Engineer: The target is a DUF1801 domain-containing protein from Spirosoma: MTVDDYINQQPADLQRILRWLRKIIVSSDPSIREKIAWQIPVFTFRQVNVMYLNVVRGRRGLPPDVIIELAFMAGHHLPDELGMLMSAGRKQVRSLPIRGVDDPEADIVRTYIQEALLLIENRHGE

The starting binder is a nanobody, numbered sequentially along its chain: QVQLVESGGGSVQAGGSLRLSCAASGNTYSILEMGWFRQGPGKEREGVASIFTIIGRTYYTDSVKGRFTISQDNAKNTIYLQMNSLKPEDTAMYFCAGLVSDPGSDDDKDEFRYWGRGTQVTVSS

Structure prediction before any mutation:
């Protein structure tokens, strides 16, 4: 199954949000690659899993208006001056909650993505 | 599922060195952190050293700083613990553990979920 296949299987409102997010992610660096893992879209940079998209609408313990999470796998290391990342009880993963197209604004999404890529570029011991 | 297999334990005299290895297999892409824990006789299990596998940052408990070094070989999905200047108080069963993410689950949280069976380290005076 491809990321295209995953997105095409979603309801129309989710397809619009997922395509918007996917475009921001893959346009952030030409080395980003996409795959399906955990039955969801996962994005790699320099052979390392960096972030994933997960549909969380209706998930217990989350605000009901959060539709999708853009999750950062080393997210606890990310700067979060805007205070927008959620842990949801996770030790290391942090997620940017997505409520719709351009919510949060694309520039905010892009900023968190770029910080995540910098973590990988500057990783210790490599 | 992730499987962890430790090796490299044994008996040494105080001041000696040992190198532990822990090989991970299975869904290794879900691993966010790997680490070494130990449990000495009559003691609670304690963290020794860990590495955040994505960014390579390391942590050590105070009693091993400067003596132990954790490292990783991502191509082999393996971490190592180089233990130098060993002391009798380092005697313990050493366990490898993996902290994993499971976003496909409705109750997703990342925690040390997978554990090896342990390898014994004995340091004699």
């Amino acid at each position: 199954m491809t990321v295209d296949d995953y997105i095409n299987q979603q309801p129309a409102d989710l397809q619009r949000i997922l395509r918007w997010l996917r475009k921001i992610i893959v346009s952030s660096d030409p080395s980003i690659r996409e795959k399906i893992a955990w039955q969801i879209p996962v994005f790699t940079f320099r052979q390392v899993n960096v972030m994933y998209l997960n549909v969380v609408r209706g998930r217990r313990g989350l605000p009901p208006d959060v539709i999708i999470e853009l999750a950062f796998m080393a997210g606890h290391h990310l700067p979060d001056e805007l205070g927008m990342l959620m842990s949801a009880g996770r030790k290391q993963v942090r997620s940017l909650p997505i409520r719709g197209v351009d919510d949060p604004e694309a520039d905010i999404v892009r900023t968190y993505i770029q910080e995540a890529l910098l973590l990988i570029e500057n990783r210790h011991g490599e | 599922q992730v499987q962890l297999v430790e090796s490299g334990g044994g008996s040494v005299q105080a001041g000696g060195s040992l190198r532990l290895s822990c090989a991970a297999s299975g869904n290794t892409y879900s691993i966010l952190e790997m680490g070494w824990f130990r449990q000495g006789p009559g003691k609670e299990r304690e963290g020794v050293a860990s590495i955040f596998t994505i960014i390579g940052r390391t942590y050590y408990t105070d009693s091993v700083k400067g003596r132990f070094t954790i490292s990783q070989d991502n191509a082999k999905n393996t971490i190592y613990l180089q233990m130098n200047s060993l002391k009798p108080e380092d005697t313990a069963m050493y366990f490898c553990a993996g902290l994993v993410s499971d976003p496909g689950s409705d109750d997703d949280k990342d925690e040390f979920r997978y554990w090896g069976r342990g390898t014994q380290v004995t340091v004699s005076s």

How does it sit?

Analyst: All structures and binding effects here come from computation, not measurement. In CDR1, Tyr29 and Ser30 lie against target Trp38, while Leu32 meets target Met73 and Gln92. CDR2 covers target Val48, Met73 and His77. CDR3 reaches target Trp38, Tyr52, Arg90 and Lys91.

Engineer: Take Glu33 to His, Arg57 to Leu and Gly104 to Ile together. Glu33 forms a salt bridge with target Lys91 and a hydrogen bond with Gln92, Arg57 rests on target His77, and Gly104 has no steady contact. Is predicted binding better, worse or the same?

Analyst: Worse. The mutant has no reliable pose. Losing the salt bridge may contribute, but the three mutations cannot be separated.

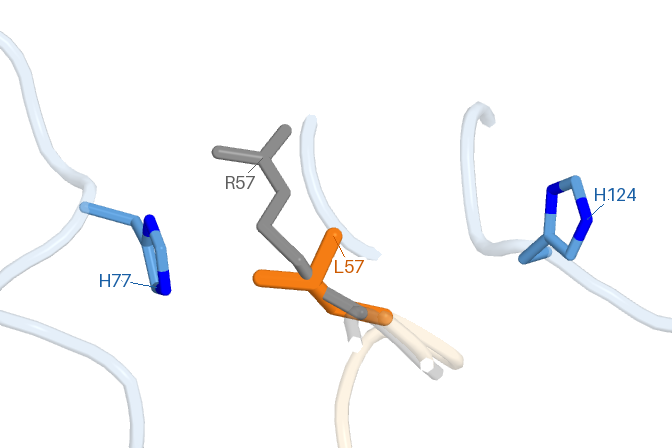
Arg57 to Leu near target His77 and His124, with the old side chain gray, the new one orange and target residues blue. Throughout, dashed lines are the polar contacts of just the one model drawn; a bond that most other predictions lack is treated as absent in the text.

Engineer: Pro103 in CDR3 sits against target Trp38, Ile40 and Tyr52, and its backbone hydrogen-bonds to target Asn54. What would you anticipate from Pro103 to Thr?

Analyst: A predicted decline, with no dependable placement of the binder. Proline restricts the backbone and offers a nonpolar ring to aromatic neighbors, and threonine probably replaces neither function.

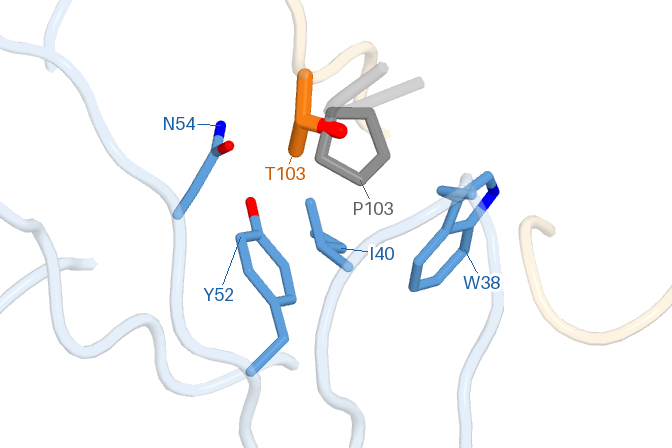
Pro103 to Thr, overlaid on the earlier pose, with target Trp38, Ile40, Tyr52 and Asn54.

Engineer: Ser101 in CDR3 only grazes target Trp38, Tyr52 and Val93. Does Ser101 to Arg enhance affinity?

Analyst: No, predicted affinity is diminished. The pose is uncertain, though a long, positive side chain may be a poor match for this largely nonpolar patch.

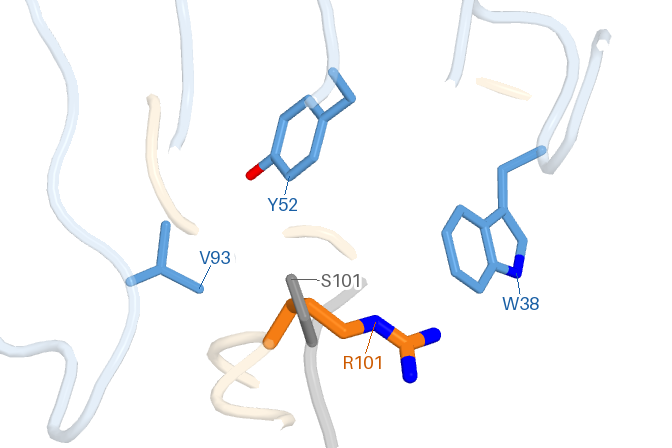
Ser101 to Arg beside target Trp38, Tyr52 and Val93.

Engineer: Tyr29 lies against target Ala37 and Trp38, with a backbone hydrogen bond to target Asn49. Is Tyr29 to Asp better, worse or the same for binding?

Analyst: Better, as modelled. Asp29 forms a salt bridge with Lys35 on a target strand, which plausibly outweighs the lost aromatic packing and the loss of Pro103's contact with target Ile40. This mutant becomes the parent sequence, on which further mutations are made and judged.

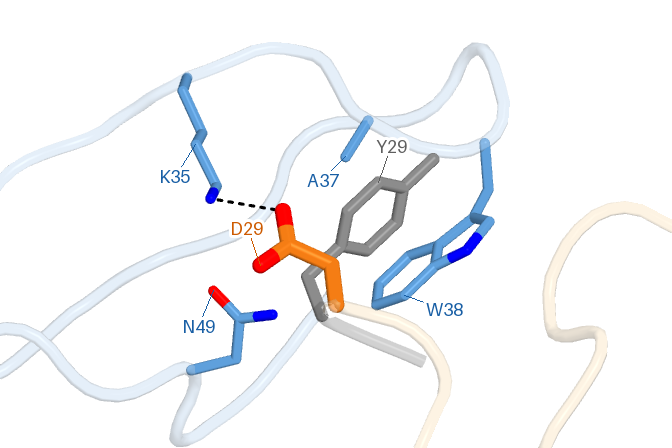
Tyr29 to Asp with target Lys35, Ala37, Trp38 and Asn49.

Engineer: Pro103 still touches target Trp38, Tyr52 and Asn54. What do you expect from Pro103 to Ile?

Analyst: A large decline in predicted binding, without a trustworthy pose. Both a polar and a nonpolar replacement fare poorly, suggesting that proline's shape matters more than hydrophobicity alone.

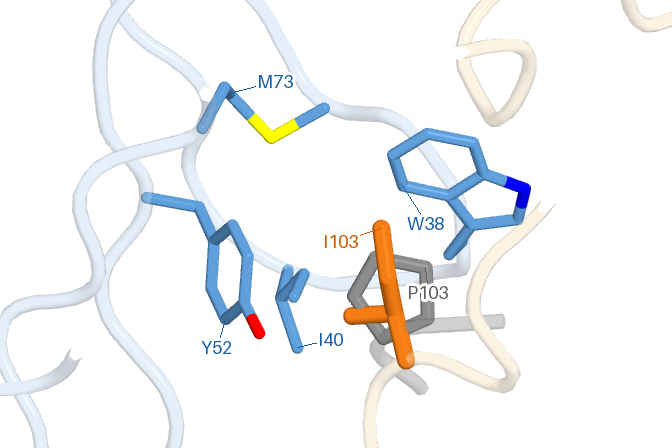
Pro103 to Ile among target Trp38, Ile40, Tyr52 and Met73.

Engineer: Asp106 in CDR3 just brushes target Arg59. Does Asp106 to Leu raise affinity over the parent sequence?

Analyst: No, it is predicted to fall, and the binder's placement is unclear. A loose charge attraction may be lost, but so faint a contact explains little.

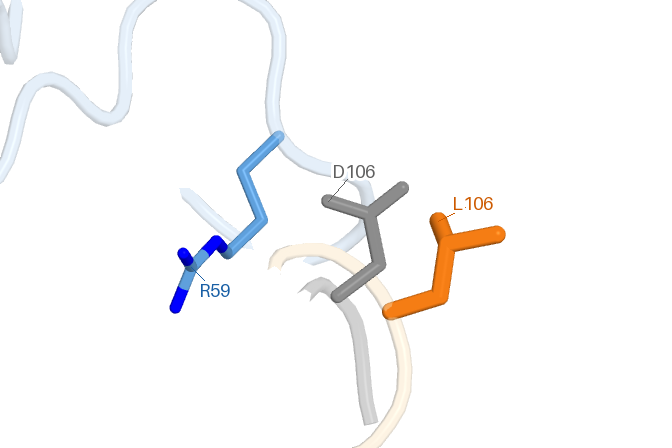
Asp106 to Leu near target Arg59.

Engineer: Now pair Phe52 to Leu with Ser101 to Phe. Phe52 in CDR2 leans on target His76, His77 and Gln92, while Ser101 hardly reaches target Val93. Better, worse or the same?

Analyst: Better in the predictions, and both mutations carry forward. Phe101 nestles against target Tyr52, Arg90 and Val93, while Leu52 only skims its old partners. Asp29 gains packing with target Trp38 and a hydrogen bond to Asn49, and binder Ser30 trades packing for a hydrogen bond to that tryptophan. Target Lys91 loses its salt bridge to binder Glu33 and its contact with binder Leu99. The new aromatic packing may outweigh those losses, though neither mutation is seen alone.

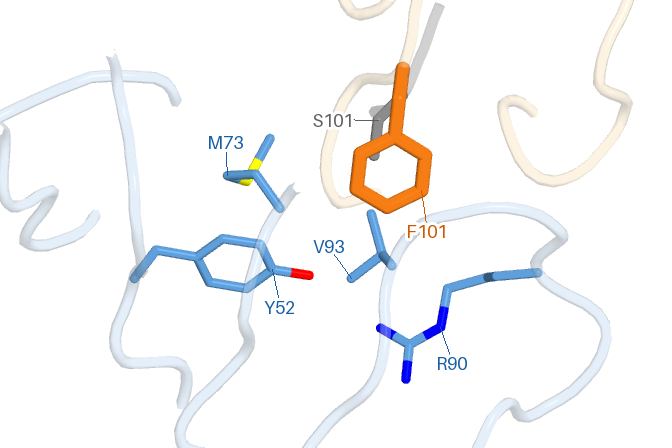
Ser101 to Phe with target Tyr52, Met73, Arg90 and Val93.

Engineer: With Ser30 now hydrogen-bonded to target Trp38, what would you anticipate from Ser30 to Gly?

Analyst: A predicted improvement, so it joins the parent sequence. Gly30 makes only glancing contact with target Trp38 and Met73, but the binder's framework Asn74 gains a hydrogen bond to target Arg123. Glycine's small size and flexibility may let the binder settle differently.

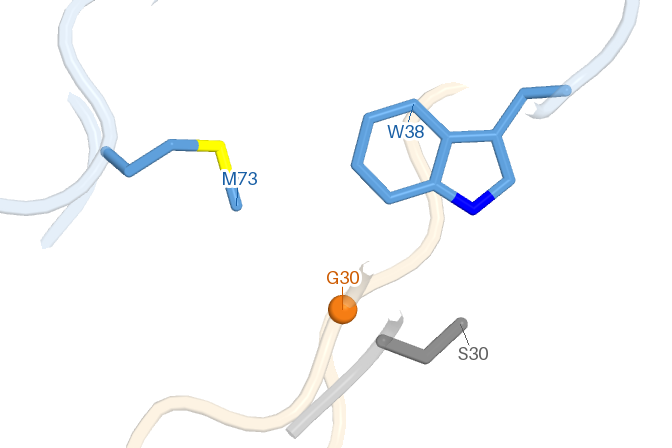
Ser30 to Gly beside target Trp38 and Met73.

Engineer: Consider Phe101 to Leu, Asp106 to Tyr and Asp107 to His. Phe101 contacts target Tyr52, Met73, Arg90 and Val93, and neither aspartate has a steady partner. Is affinity enhanced?

Analyst: No, computed affinity is diminished. Tyr106 spreads over target Val56, Arg59, Leu62, Ala88 and Arg90 and hydrogen-bonds to Glu69, while binder His107 stays unengaged. Leu101 exchanges target Arg90 for Trp38. Glu33 gains a hydrogen bond to target Gln92, but Asn74 loses its bond to target Arg123. Removing the ring at 101, or two negative charges, may cost more than the added contacts return.

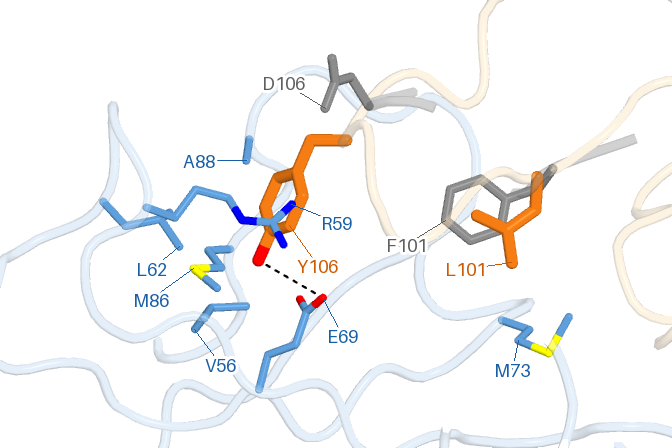
Phe101 to Leu and Asp106 to Tyr with target Val56, Arg59, Leu62, Glu69 and Met73.

Engineer: Arg57 in CDR2 rests on target His77 and shares a backbone hydrogen bond with target His124. Is Arg57 to His better, worse or the same?

Analyst: About the same, by prediction, so Arg57 stays. His57 keeps the His77 contact without that bond, and binder Ile54 gains a backbone hydrogen bond to target Arg123. Arginine's charge seems dispensable here.

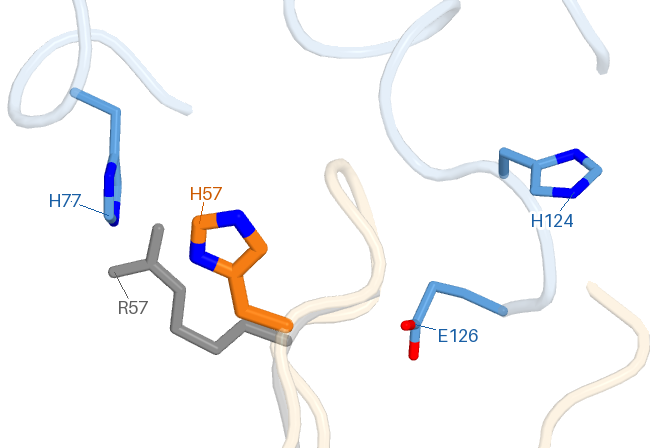
Arg57 to His near target His77, His124 and Glu126.

Engineer: Asp108 in CDR3 lies against target Arg90. What outcome would you expect from Asp108 to Tyr?

Analyst: A decline in modelled binding. Tyr108 hydrogen-bonds to target Arg59 and Glu69 and also touches Leu62, Ala88 and Arg90. Binder Glu33, Pro103 and Asp110 gain contacts too, but Asn74 loses target Val48 and Arg123. That loss, or removing a negative charge beside Arg90, could explain the result.

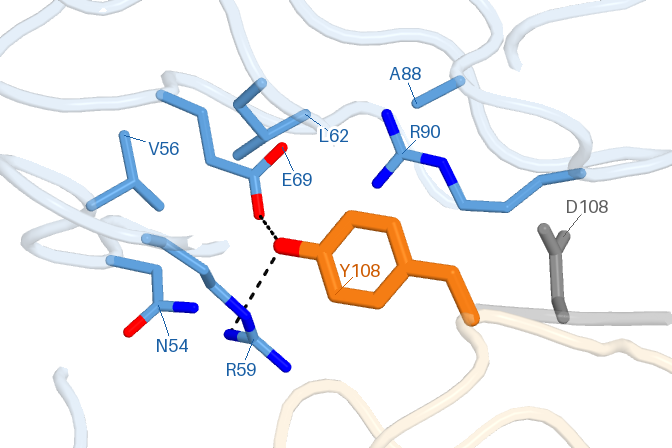
Asp108 to Tyr, with the old binder overlaid on the new pose, near target Arg59, Leu62, Glu69 and Arg90.

Engineer: Combine Phe101 to Tyr, Asp110 to Ser and Arg113 to Gln, all in CDR3. Phe101 sits among target Tyr52, Met73, Arg90 and Val93, Asp110 touches target Lys91, and Arg113 has no stable contact. Does this mutant show enhanced affinity?

Analyst: Yes, predicted affinity is enhanced, and all three enter the parent sequence. Tyr101 preserves the ring's packing and adds hydrogen bonds to target Tyr52 and Arg90. Ser110 still meets target Lys91, and Gln113 finds no partner. The added hydroxyl is a plausible cause, though it is not isolated.

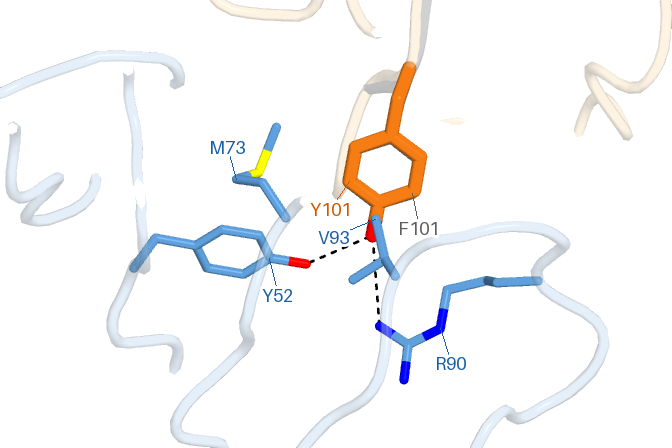
Phe101 to Tyr among target Tyr52, Met73, Arg90 and Val93.

Engineer: Ser110 sits against target Lys91. Is the reversal, Ser110 to Asp, better, worse or the same?

Analyst: About the same in predicted binding, so Ser110 remains. Aspartate touches the same lysine, which suggests that the preceding gain comes from position 101, position 113 or both.

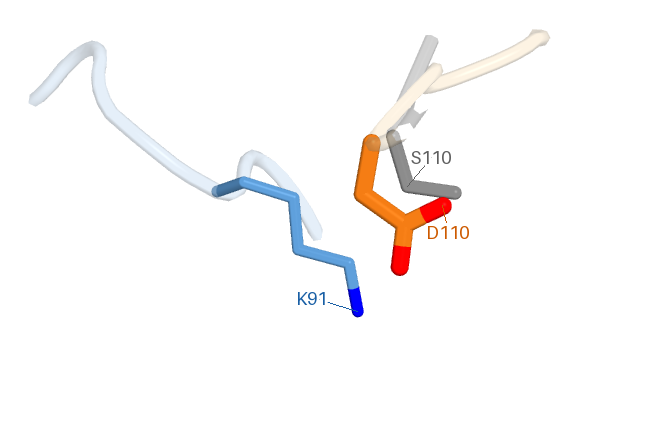
Ser110 to Asp beside target Lys91.

Engineer: Leu32 contacts target Met73 and Gln92, and Ile54 in CDR2 fits against target Val48, Met73, Ala74 and Ile120. What do you anticipate from Leu32 to Thr with Ile54 to Glu?

Analyst: A steep predicted decline. Thr32 scarcely reaches its partners, while Glu54 keeps the same nonpolar neighbors. Glu33 regains its salt bridge to target Lys91, but Asp29 loses target Ala37, and Asn74 loses target Gln47 and Arg123. Burying a charge is probably costly, as may be shortening residue 32.

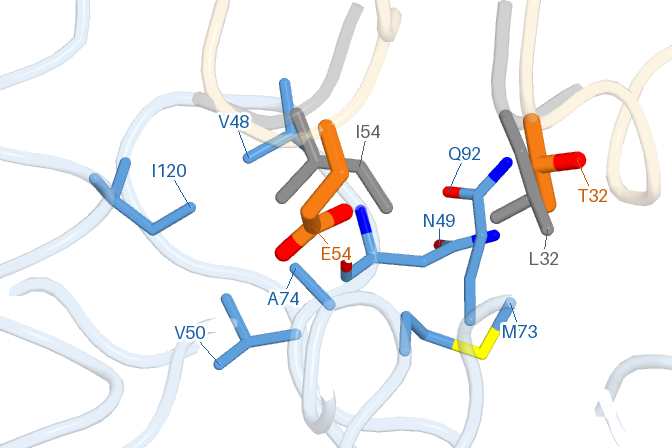
Ile54 to Glu and Leu32 to Thr with target Val48, Met73, Ala74, Gln92 and Ile120.

Engineer: In the parent sequence, Arg57 now makes only light contact with target His77. Does Arg57 to Asn enhance affinity?

Analyst: No, predicted affinity is comparable, and Arg57 is kept. Asn57 just grazes target His77 and His124. With histidine and asparagine both tolerated, this side chain probably contributes little to the interface.

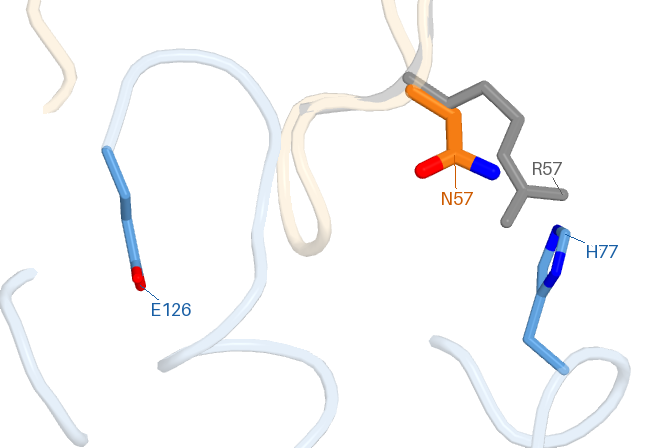
Arg57 to Asn near target His77 and Glu126.

Engineer: Take Leu32 to Ser, Glu33 to Gln and Ile54 to Phe. Leu32 meets target Met73 and Gln92, Glu33 only brushes target Gln92, and Ile54 sits against target Val48, Met73, Ala74 and Ile120. Is this mutant better, worse or the same?

Analyst: Far worse, as modelled. Ser32 loses target Met73, Gln33 has no steady contact, and Phe54 keeps only target Val48 and Met73. Arg57 gains a salt bridge to target Glu126, but binder Ile55, Asn74 and Tyr101 lose interactions. Serine may be too small and phenylalanine too bulky, though the blame cannot be divided.

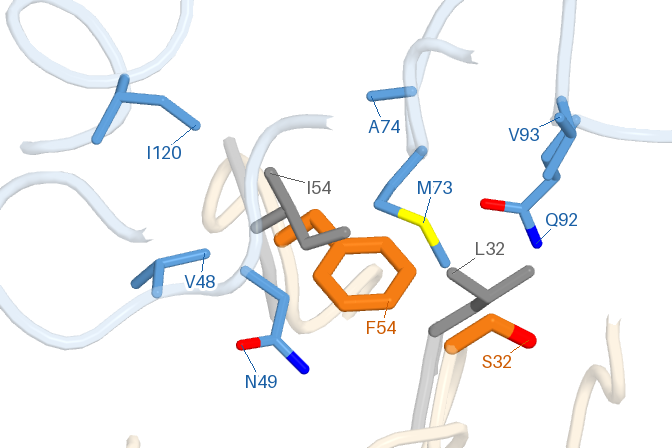
Ile54 to Phe and Leu32 to Ser with target Val48, Met73, Ala74, Gln92 and Ile120.

Engineer: With Ile54 in that same nonpolar patch, what would you anticipate from Ile54 to Pro alone?

Analyst: A large predicted decline. Pro54 only skims target Val48, Ala74, Ile120 and Arg123, and both it and binder Tyr101 lose target Met73. Proline probably cannot fill the space isoleucine occupies, and it may also distort CDR2.

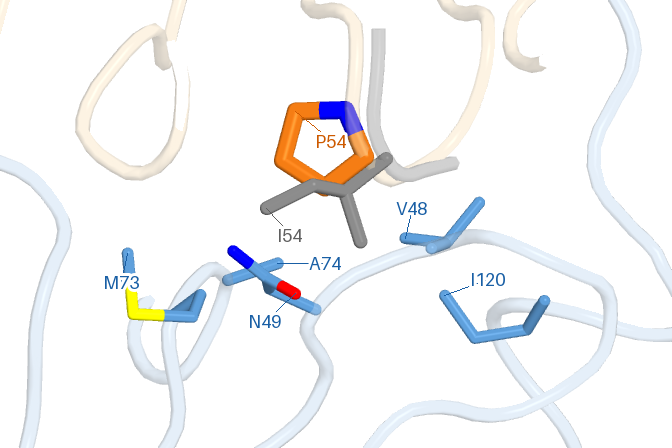
Ile54 to Pro with target Val48, Asn49, Met73, Ala74 and Ile120.

Engineer: Which design comes out best overall?

Analyst: The one carrying Tyr29 to Asp, Ser30 to Gly, Phe52 to Leu, Ser101 to Tyr, Asp110 to Ser and Arg113 to Gln. It is predicted to bind far better than the starting design, and its interface is modelled with confidence. Its sequence is: QVQLVESGGGSVQAGGSLRLSCAASGNTDGILEMGWFRQGPGKEREGVASILTIIGRTYYTDSVKGRFTISQDNAKNTIYLQMNSLKPEDTAMYFCAGLVYDPGSDDDKSEFQYWGRGTQVTVSS

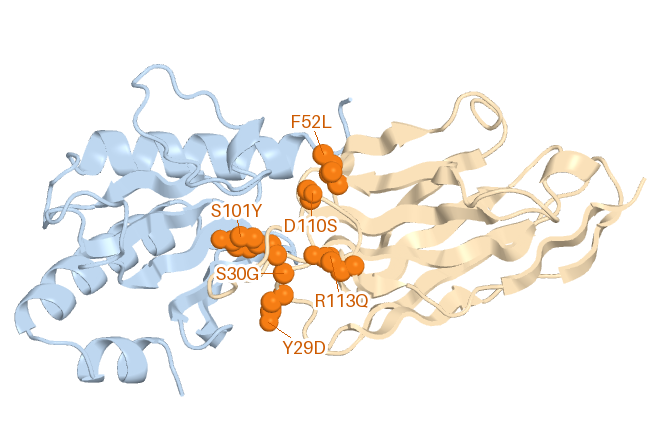
The final complex, with the target pale blue, the binder pale orange and side chains that differ from the start as orange spheres.

Engineer: What does this target want from a binder?

Analyst: The predictions favor well-fitted nonpolar side chains around target Met73: isoleucine at binder position 54 and probably leucine at 32, which is never changed alone. Position 101 suits an aromatic ring, with tyrosine also hydrogen-bonding to target Tyr52 and Arg90, and position 103 favors proline against target Trp38 and Tyr52. In CDR1, the favored residues are aspartate at 29, facing target Lys35, and glycine at 30. Binder Ile55 and framework Asn74 extend the interface, while positions 57 and 110 tolerate the polar alternatives tried.

The predictions argue against replacing binder Ile54 or Pro103, placing arginine at 101, or trading the aspartates at 106 and 108 for bulky uncharged residues, even where those add contacts.